# Varying a minibinder against YncA

Our target is the N-acyltransferase YncA from Rhodobacterales.

Target sequence: MTLRTATPADAAAIKAIMKPVIDGSTASFSSIERSVEQWADLITARLNEGRAFYVAEVDGVVVGYATYEQFRSNNNGYRYTMEHSVYLSDAAQGRGFGRILLITIEEHAREAGHKSMIGVIDGDNTASIAFHQALGYKEVGRIPQSGYKFDRWLDALFMQKFL

Starting binder sequence: SGFMEVIEILHKGIDVSLDIGEQSDSEDDREYFDSKIDELFDLVVEYRTADEERQEEILEELQDILEEMKEEFEKRIKRINQ

Structure prediction before any mutation:
Amino acid sequence: MTLRTATPADAAAIKAIMKPVIDGSTASFSSIERSVEQWADLITARLNEGRAFYVAEVDGVVVGYATYEQFRSNNNGYRYTMEHSVYLSDAAQGRGFGRILLITIEEHAREAGHKSMIGVIDGDNTASIAFHQALGYKEVGRIPQSGYKFDRWLDALFMQKFL
Amino acid sequence: SGFMEVIEILHKGIDVSLDIGEQSDSEDDREYFDSKIDELFDLVVEYRTADEERQEEILEELQDILEEMKEEFEKRIKRINQ
């Protein structure tokens, strides 16, 4: 397993990882896929902003990624508070890849001078809650019925770790 | 550098667990190596809030766990290949 900085060439693999997430889960509340070009642009933009964008690679296959951006990105008052995204292919689940990806972007954010990391997850996702708790995150807020997907309302649960 | 050593040990431990998973279908083998991976990550969580003396102890503990995993891997591979 290799952990490396993403490049725009990884965009197609990342899109493939996200397709089942968008289509069949609430690990993201989004119902809209990014194109390969939009993923490539996002990778470039985040790296140019000084954010982390990592991929996990096994035998030449990208199996997961992690990145972060400013929490509430259109208000500079939040410029020391980051929000992460960590996703794996189904085949890569349960192998520690998500944990090492998240720890790595946390260290990158800490070294960059950021003070906390937020995960925003489905409030009913007990596995994701346990994953974050095991890595030192604590629940800090819940906004009931703030997301909508699969013709139902979802609660957004905010979990935070100080860096 | 200390954190980079932590990450390197985690990578090696995960690789050992992947390698045994490819060669063994034993539930006992899976449970053993999964438990060791959890031990590694618990120490990493502690590492981030520990002082320098405890961080050095954690690095030693991580290295000891990794060495145990490599020794157990070799024992189980020998048994499988006989």

Every structure and every verdict on binding here comes from computation, with nothing measured.

## F3Q

In predicted binding, the F3Q variant falls far short of the starting design, our first incumbent. The binder's Phe3, on helix 1, rests against the target's Ile103 and Glu107. With glutamine there, no reliable complex emerges. We can infer that a polar amide is a poor substitute for a hydrophobic ring beside that isoleucine. Phe3 stays.

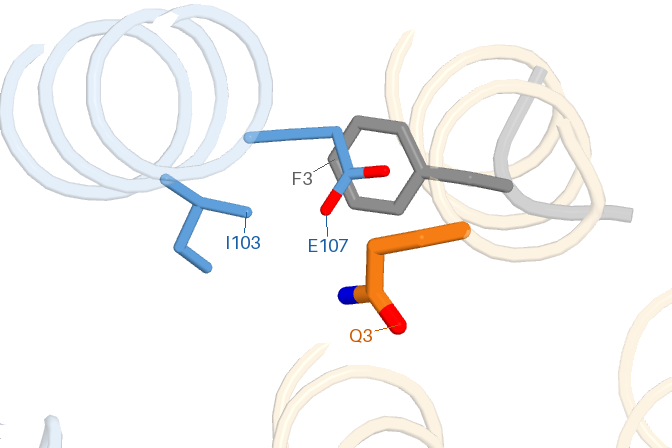
F3Q beside target Ile103 and Glu107, with the old side chain gray, the new one orange and target residues blue. In every panel, a dashed line is a polar contact in that particular model; the discussion ignores those that don't recur across predictions.

## V45L and R48F

A quick look at V45L with R48F: the pair is predicted to hurt binding badly. On the binder's helix 2, Val45 touches target Leu135, while Arg48 forms a salt bridge with target Glu107 but sits near the target's positively charged Arg110. The variant cannot be placed with confidence, so we cannot divide the blame. Neither mutation is kept.

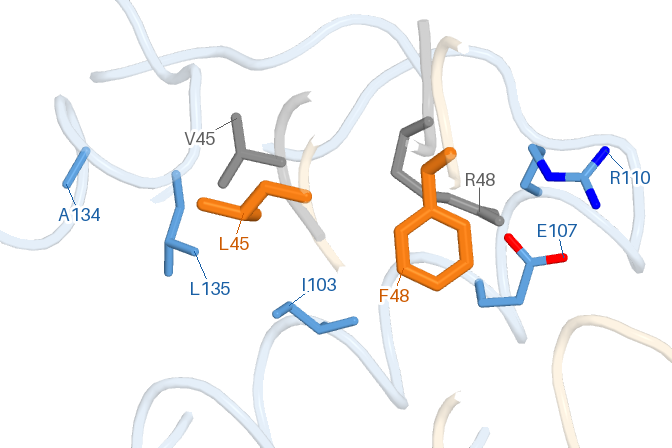
V45L and R48F with target Ile103, Glu107, Arg110, Ala134 and Leu135.

## H11L and R48F

The variant with H11L and R48F is expected to bind about as well as the incumbent. The binder's Leu11 keeps the histidine's contacts with target Met1 and Ile100 and adds Leu3. Its Phe48 gives up the salt bridge, lies against target Ile103 and Glu107, and makes a backbone hydrogen bond to Arg110.

Elsewhere, binder Phe3 reaches target His108 and Glu111, but binder Asp38 and Val45 lose target Arg99 and Leu135, respectively. Gains and losses may cancel, and the incumbent stands.

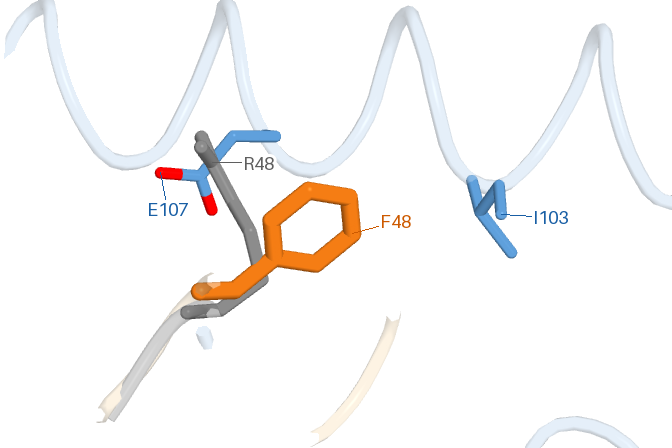
R48F with target Ile103 and Glu107, the old binder laid onto the new pose.

## L18V and L62A

Modelled binding strength for L18V with L62A is far below the incumbent's, and no dependable pose appears. Binder Leu18 normally meets target Arg95 and Phe97, which a shorter valine may struggle to reach. Leu62, on the binder's helix 3, has no steady target contact, but might support the fold. Either mutation could be responsible, and we drop both.

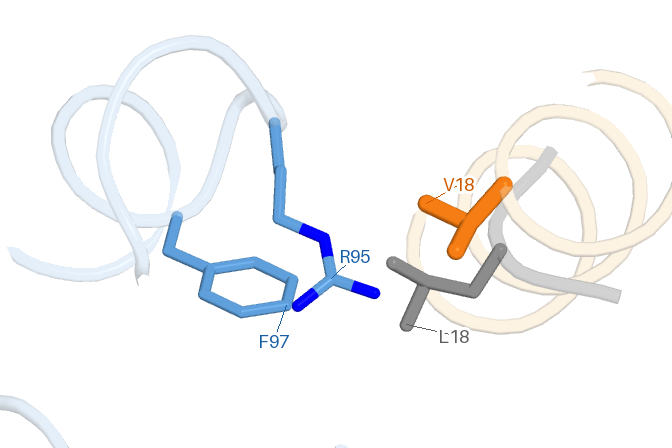
L18V with target Arg95 and Phe97.

## F3L and R48E

The computed effect of F3L with R48E on binding is strongly unfavorable. Without a trustworthy structure, we reason from the old contacts. Leucine offers target Ile103 less surface than phenylalanine does, and glutamate puts a negative charge where arginine paired with target Glu107. Both are plausible costs, and neither mutation goes forward.

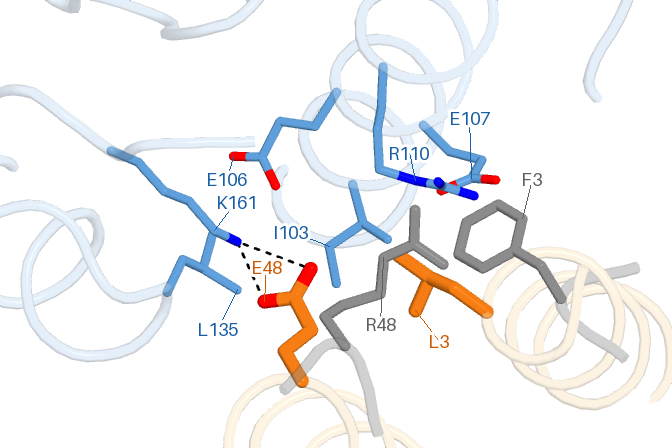
F3L and R48E with target Ile103, Glu106, Glu107, Arg110, Leu135 and Lys161.

## R48Q

Honestly, R48Q looks like a large improvement in predicted binding. The binder loses its salt bridge to target Glu107, but also the like-charge encounter with Arg110. Its Gln48 now hydrogen-bonds to target Glu106 and Lys161. A neutral amide can both donate and accept hydrogen bonds, which probably suits this patch of mixed charges. This variant becomes the incumbent.

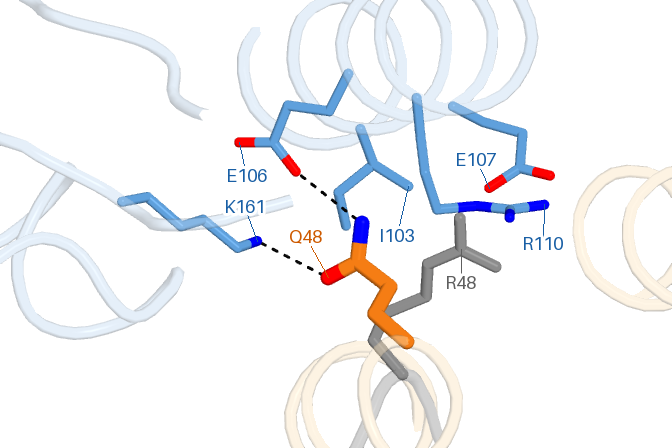
R48Q with target Ile103, Glu106, Glu107, Arg110 and Lys161.

## Q48M

The Q48M variant greatly underperforms the incumbent in modelled binding, and its placement is uncertain. Methionine is also neutral and similar in size, but cannot reproduce the hydrogen bonds to target Glu106 and Lys161. That suggests glutamine contributes more than the mere absence of charge. We keep Gln48.

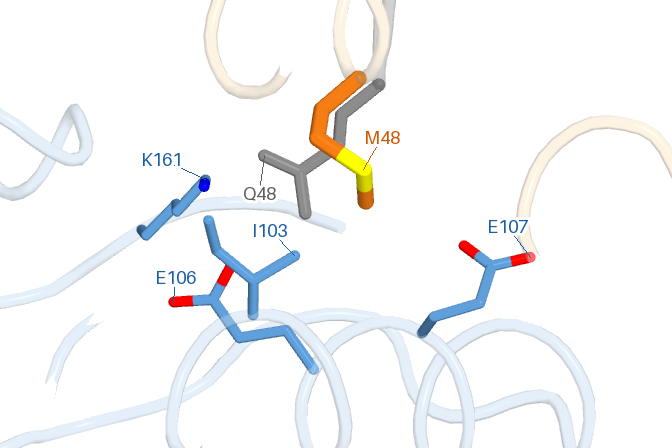
Q48M with target Ile103, Glu106, Glu107 and Lys161.

## F41R

In brief, F41R seems to damage predicted binding severely. Phe41, on the binder's helix 2, covers target Gly96, Arg99, Ile100 and Ile103. The variant yields no convincing complex, presumably because arginine brings charge onto a largely nonpolar surface, right beside another arginine. Phe41 remains.

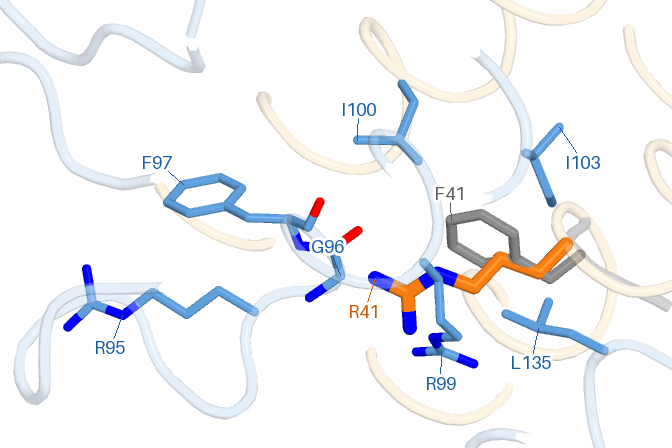
F41R laid onto the earlier design's pose, with target Arg95, Gly96, Phe97, Arg99, Ile100, Ile103 and Leu135.

## D38Y

By prediction, the D38Y variant should bind far less tightly than the incumbent. Binder Asp38 forms a salt bridge with target Arg99, and tyrosine replaces that negative charge with a bulky ring. No reliable pose results, so we cannot say whether charge or size matters more. The aspartate stays.

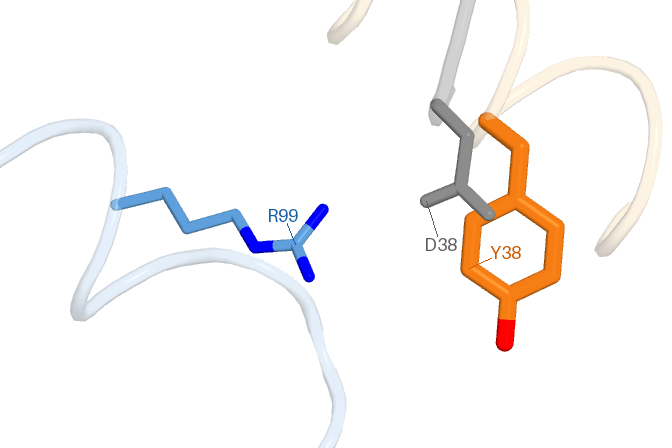
D38Y with target Arg99.

## F3W

Computed binding strength for F3W is higher than for the incumbent. Binder Trp3 leans on the same target residues as phenylalanine, Ile103 and Glu107, while binder Ile14 and Val44 ease away from target Gly96 and Ile103, respectively. These contacts do not explain the gain. We carry Trp3 forward alongside Gln48.

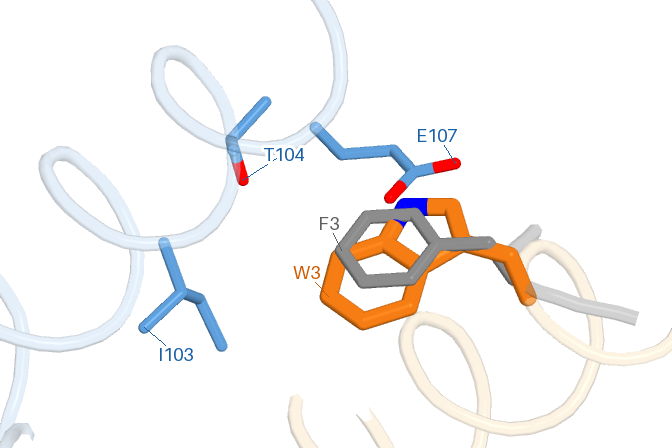
F3W with target Ile103, Thr104 and Glu107.

## W3M

For W3M, the predicted effect on binding is favorable. Binder Met3 touches target Glu107 but not Ile103, and contacts shift along helix 1. Binder Ile7 reaches target Glu107, His11 hydrogen-bonds to the backbone of target Met1, and Ile14 regains target Gly96. Meanwhile, binder His11 leaves target Leu3 and Ile100, and Leu18 leaves target Arg95.

Perhaps a flexible side chain lets the helix settle differently. Met3 joins the incumbent.

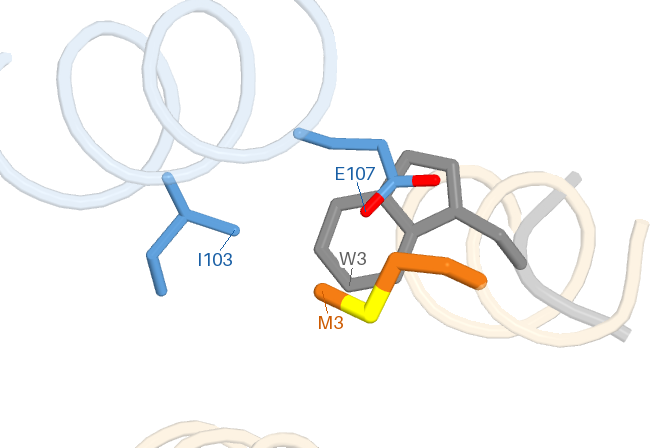
W3M with target Ile103 and Glu107.

## L10I and V44A

Frankly, L10I with V44A looks like a step forward in modelled binding. Binder Leu10 sat against target Ile100, whereas Ile10 only grazes Ile100 and Ile103. Binder Ala44 just brushes target Ile103, which valine could press against.

Near the binder's N-terminus, Ser1 gains a hydrogen bond to target Glu107, Met4 replaces Ile7 against that glutamate, and Met3 reaches target Ile103. The benefit may therefore be indirect, and neither mutation can claim it alone. Both go forward.

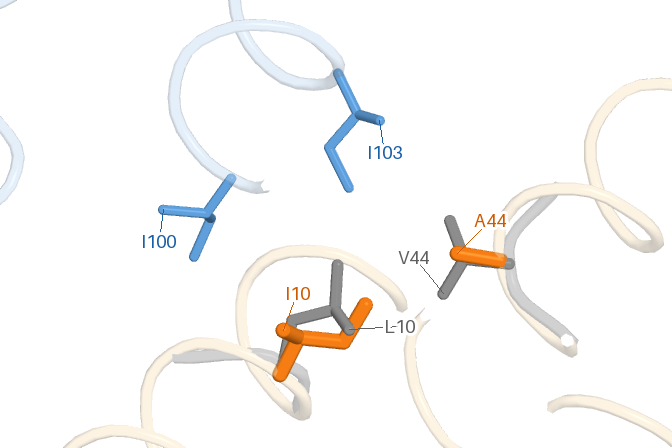
L10I and V44A with target Ile100 and Ile103.

## F41L

The F41L variant underperforms the incumbent in predicted binding. Leucine keeps target Arg99 but loses Gly96, Ile100 and Ile103. Although binder Ile10 now settles on target Ile100, the binder's Met3, Met4 and Ile14 all shed contacts. Being hydrophobic is apparently not enough here, and the ring's breadth seems to matter. We retain Phe41.

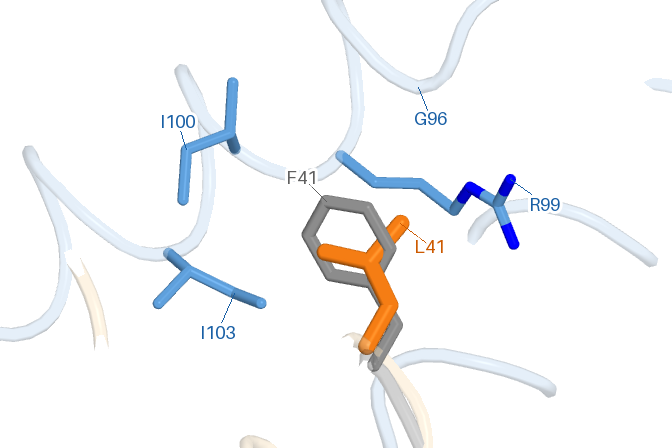
F41L with target Gly96, Arg99, Ile100 and Ile103.

## I10R

The short version on I10R: it is predicted to weaken binding greatly. Binder Ile10 lightly touches target Ile100 and Ile103. With arginine, the binder takes a different pose, in which Arg10 finds no steady target partner. A long, charged side chain probably fits poorly beside those isoleucines. Ile10 stays.

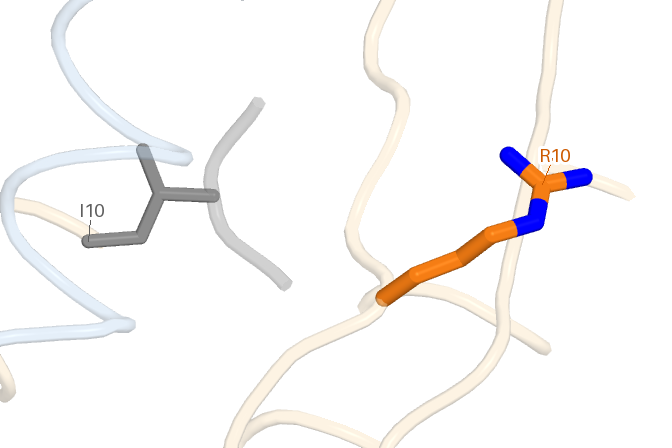
I10R with the old binder laid onto the new pose and no target residue close enough to draw.

## M3F

The M3F variant is expected to bind about as tightly as the incumbent. Both side chains lie against target Ile103 and Glu107. Notice that methionine earlier beat tryptophan, which beat phenylalanine. The binder has since changed at positions 10 and 44, so that preference may depend on context. We keep Met3.

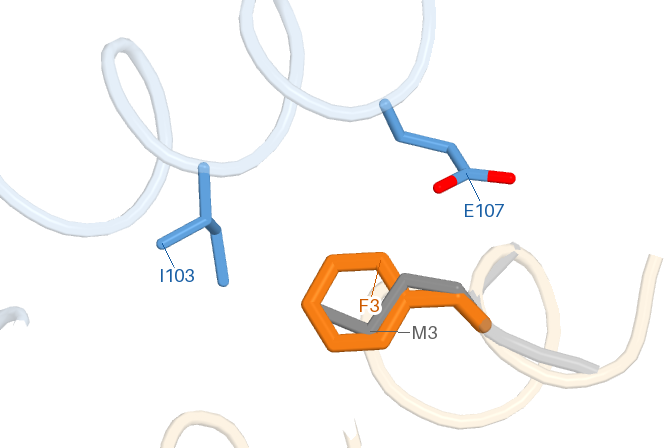
M3F with target Ile103 and Glu107.

## M4R

Predicted binding strength for M4R seems level with the incumbent's. Binder Met4 touches target Glu107, while Arg4 instead lies against target Glu111 and forms a salt bridge with it. The new pairing may merely offset the lost contact, since charges pay a price for leaving water. Met4 remains.

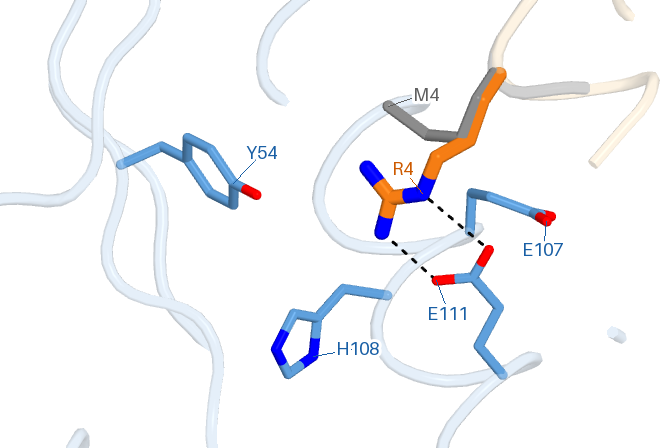
M4R with target Tyr54, Glu107, His108 and Glu111.

## E22D

The computed effect of E22D on binding is essentially nil. Binder Glu22 sits near another negative charge, target Asp59, and the shorter aspartate has no steady contact with the target. That repulsion was probably costing little. The incumbent is unchanged.

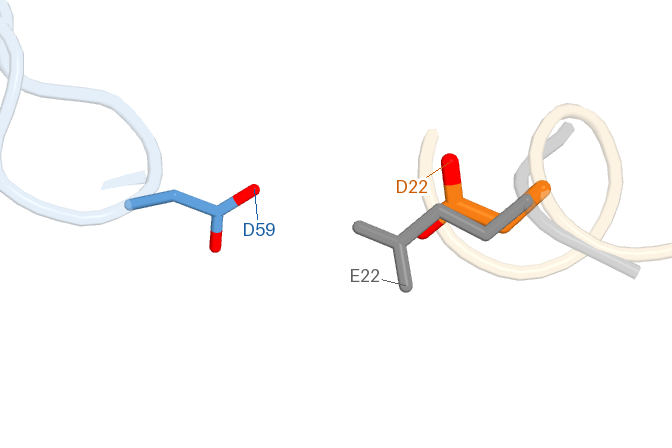
E22D with target Asp59.

## The final design: F3M, L10I, V44A and R48Q

Our best design overall carries these four mutations. It has a confidently modelled interface and is predicted to bind far better than the start.

Final sequence: SGMMEVIEIIHKGIDVSLDIGEQSDSEDDREYFDSKIDELFDLAVEYQTADEERQEEILEELQDILEEMKEEFEKRIKRINQ

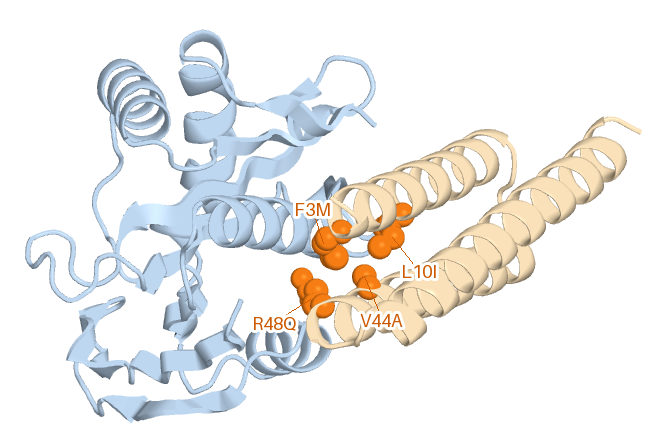
The whole final complex, with the target pale blue, the binder pale orange and side chains that differ from the start as orange spheres.

So what does this target want? The predictions favor hydrophobic cover for its surface around Gly96, Phe97, Ile100 and Ile103, supplied by the binder's Ile7, Ile14, Leu18 and a broad aromatic ring at position 41. Nearby, binder Val45 meets target Leu135.

Around that patch, they favor matched polar partners: a neutral amide at binder position 48 for target Glu106 and Lys161, and aspartate at 38 for target Arg99. The binder's His11 and Asp15 also hydrogen-bond to the backbone of target Met1. Binder position 3 does well with methionine or an aromatic ring, and Ile10 with Ala44 is favored as a pair. Positions 4 and 22 tolerate the alternatives we have seen.

The predictions argue against arginine at binder positions 10 and 41, leucine at 41, glutamine at 3, tyrosine at 38, and trading Gln48 for arginine or methionine.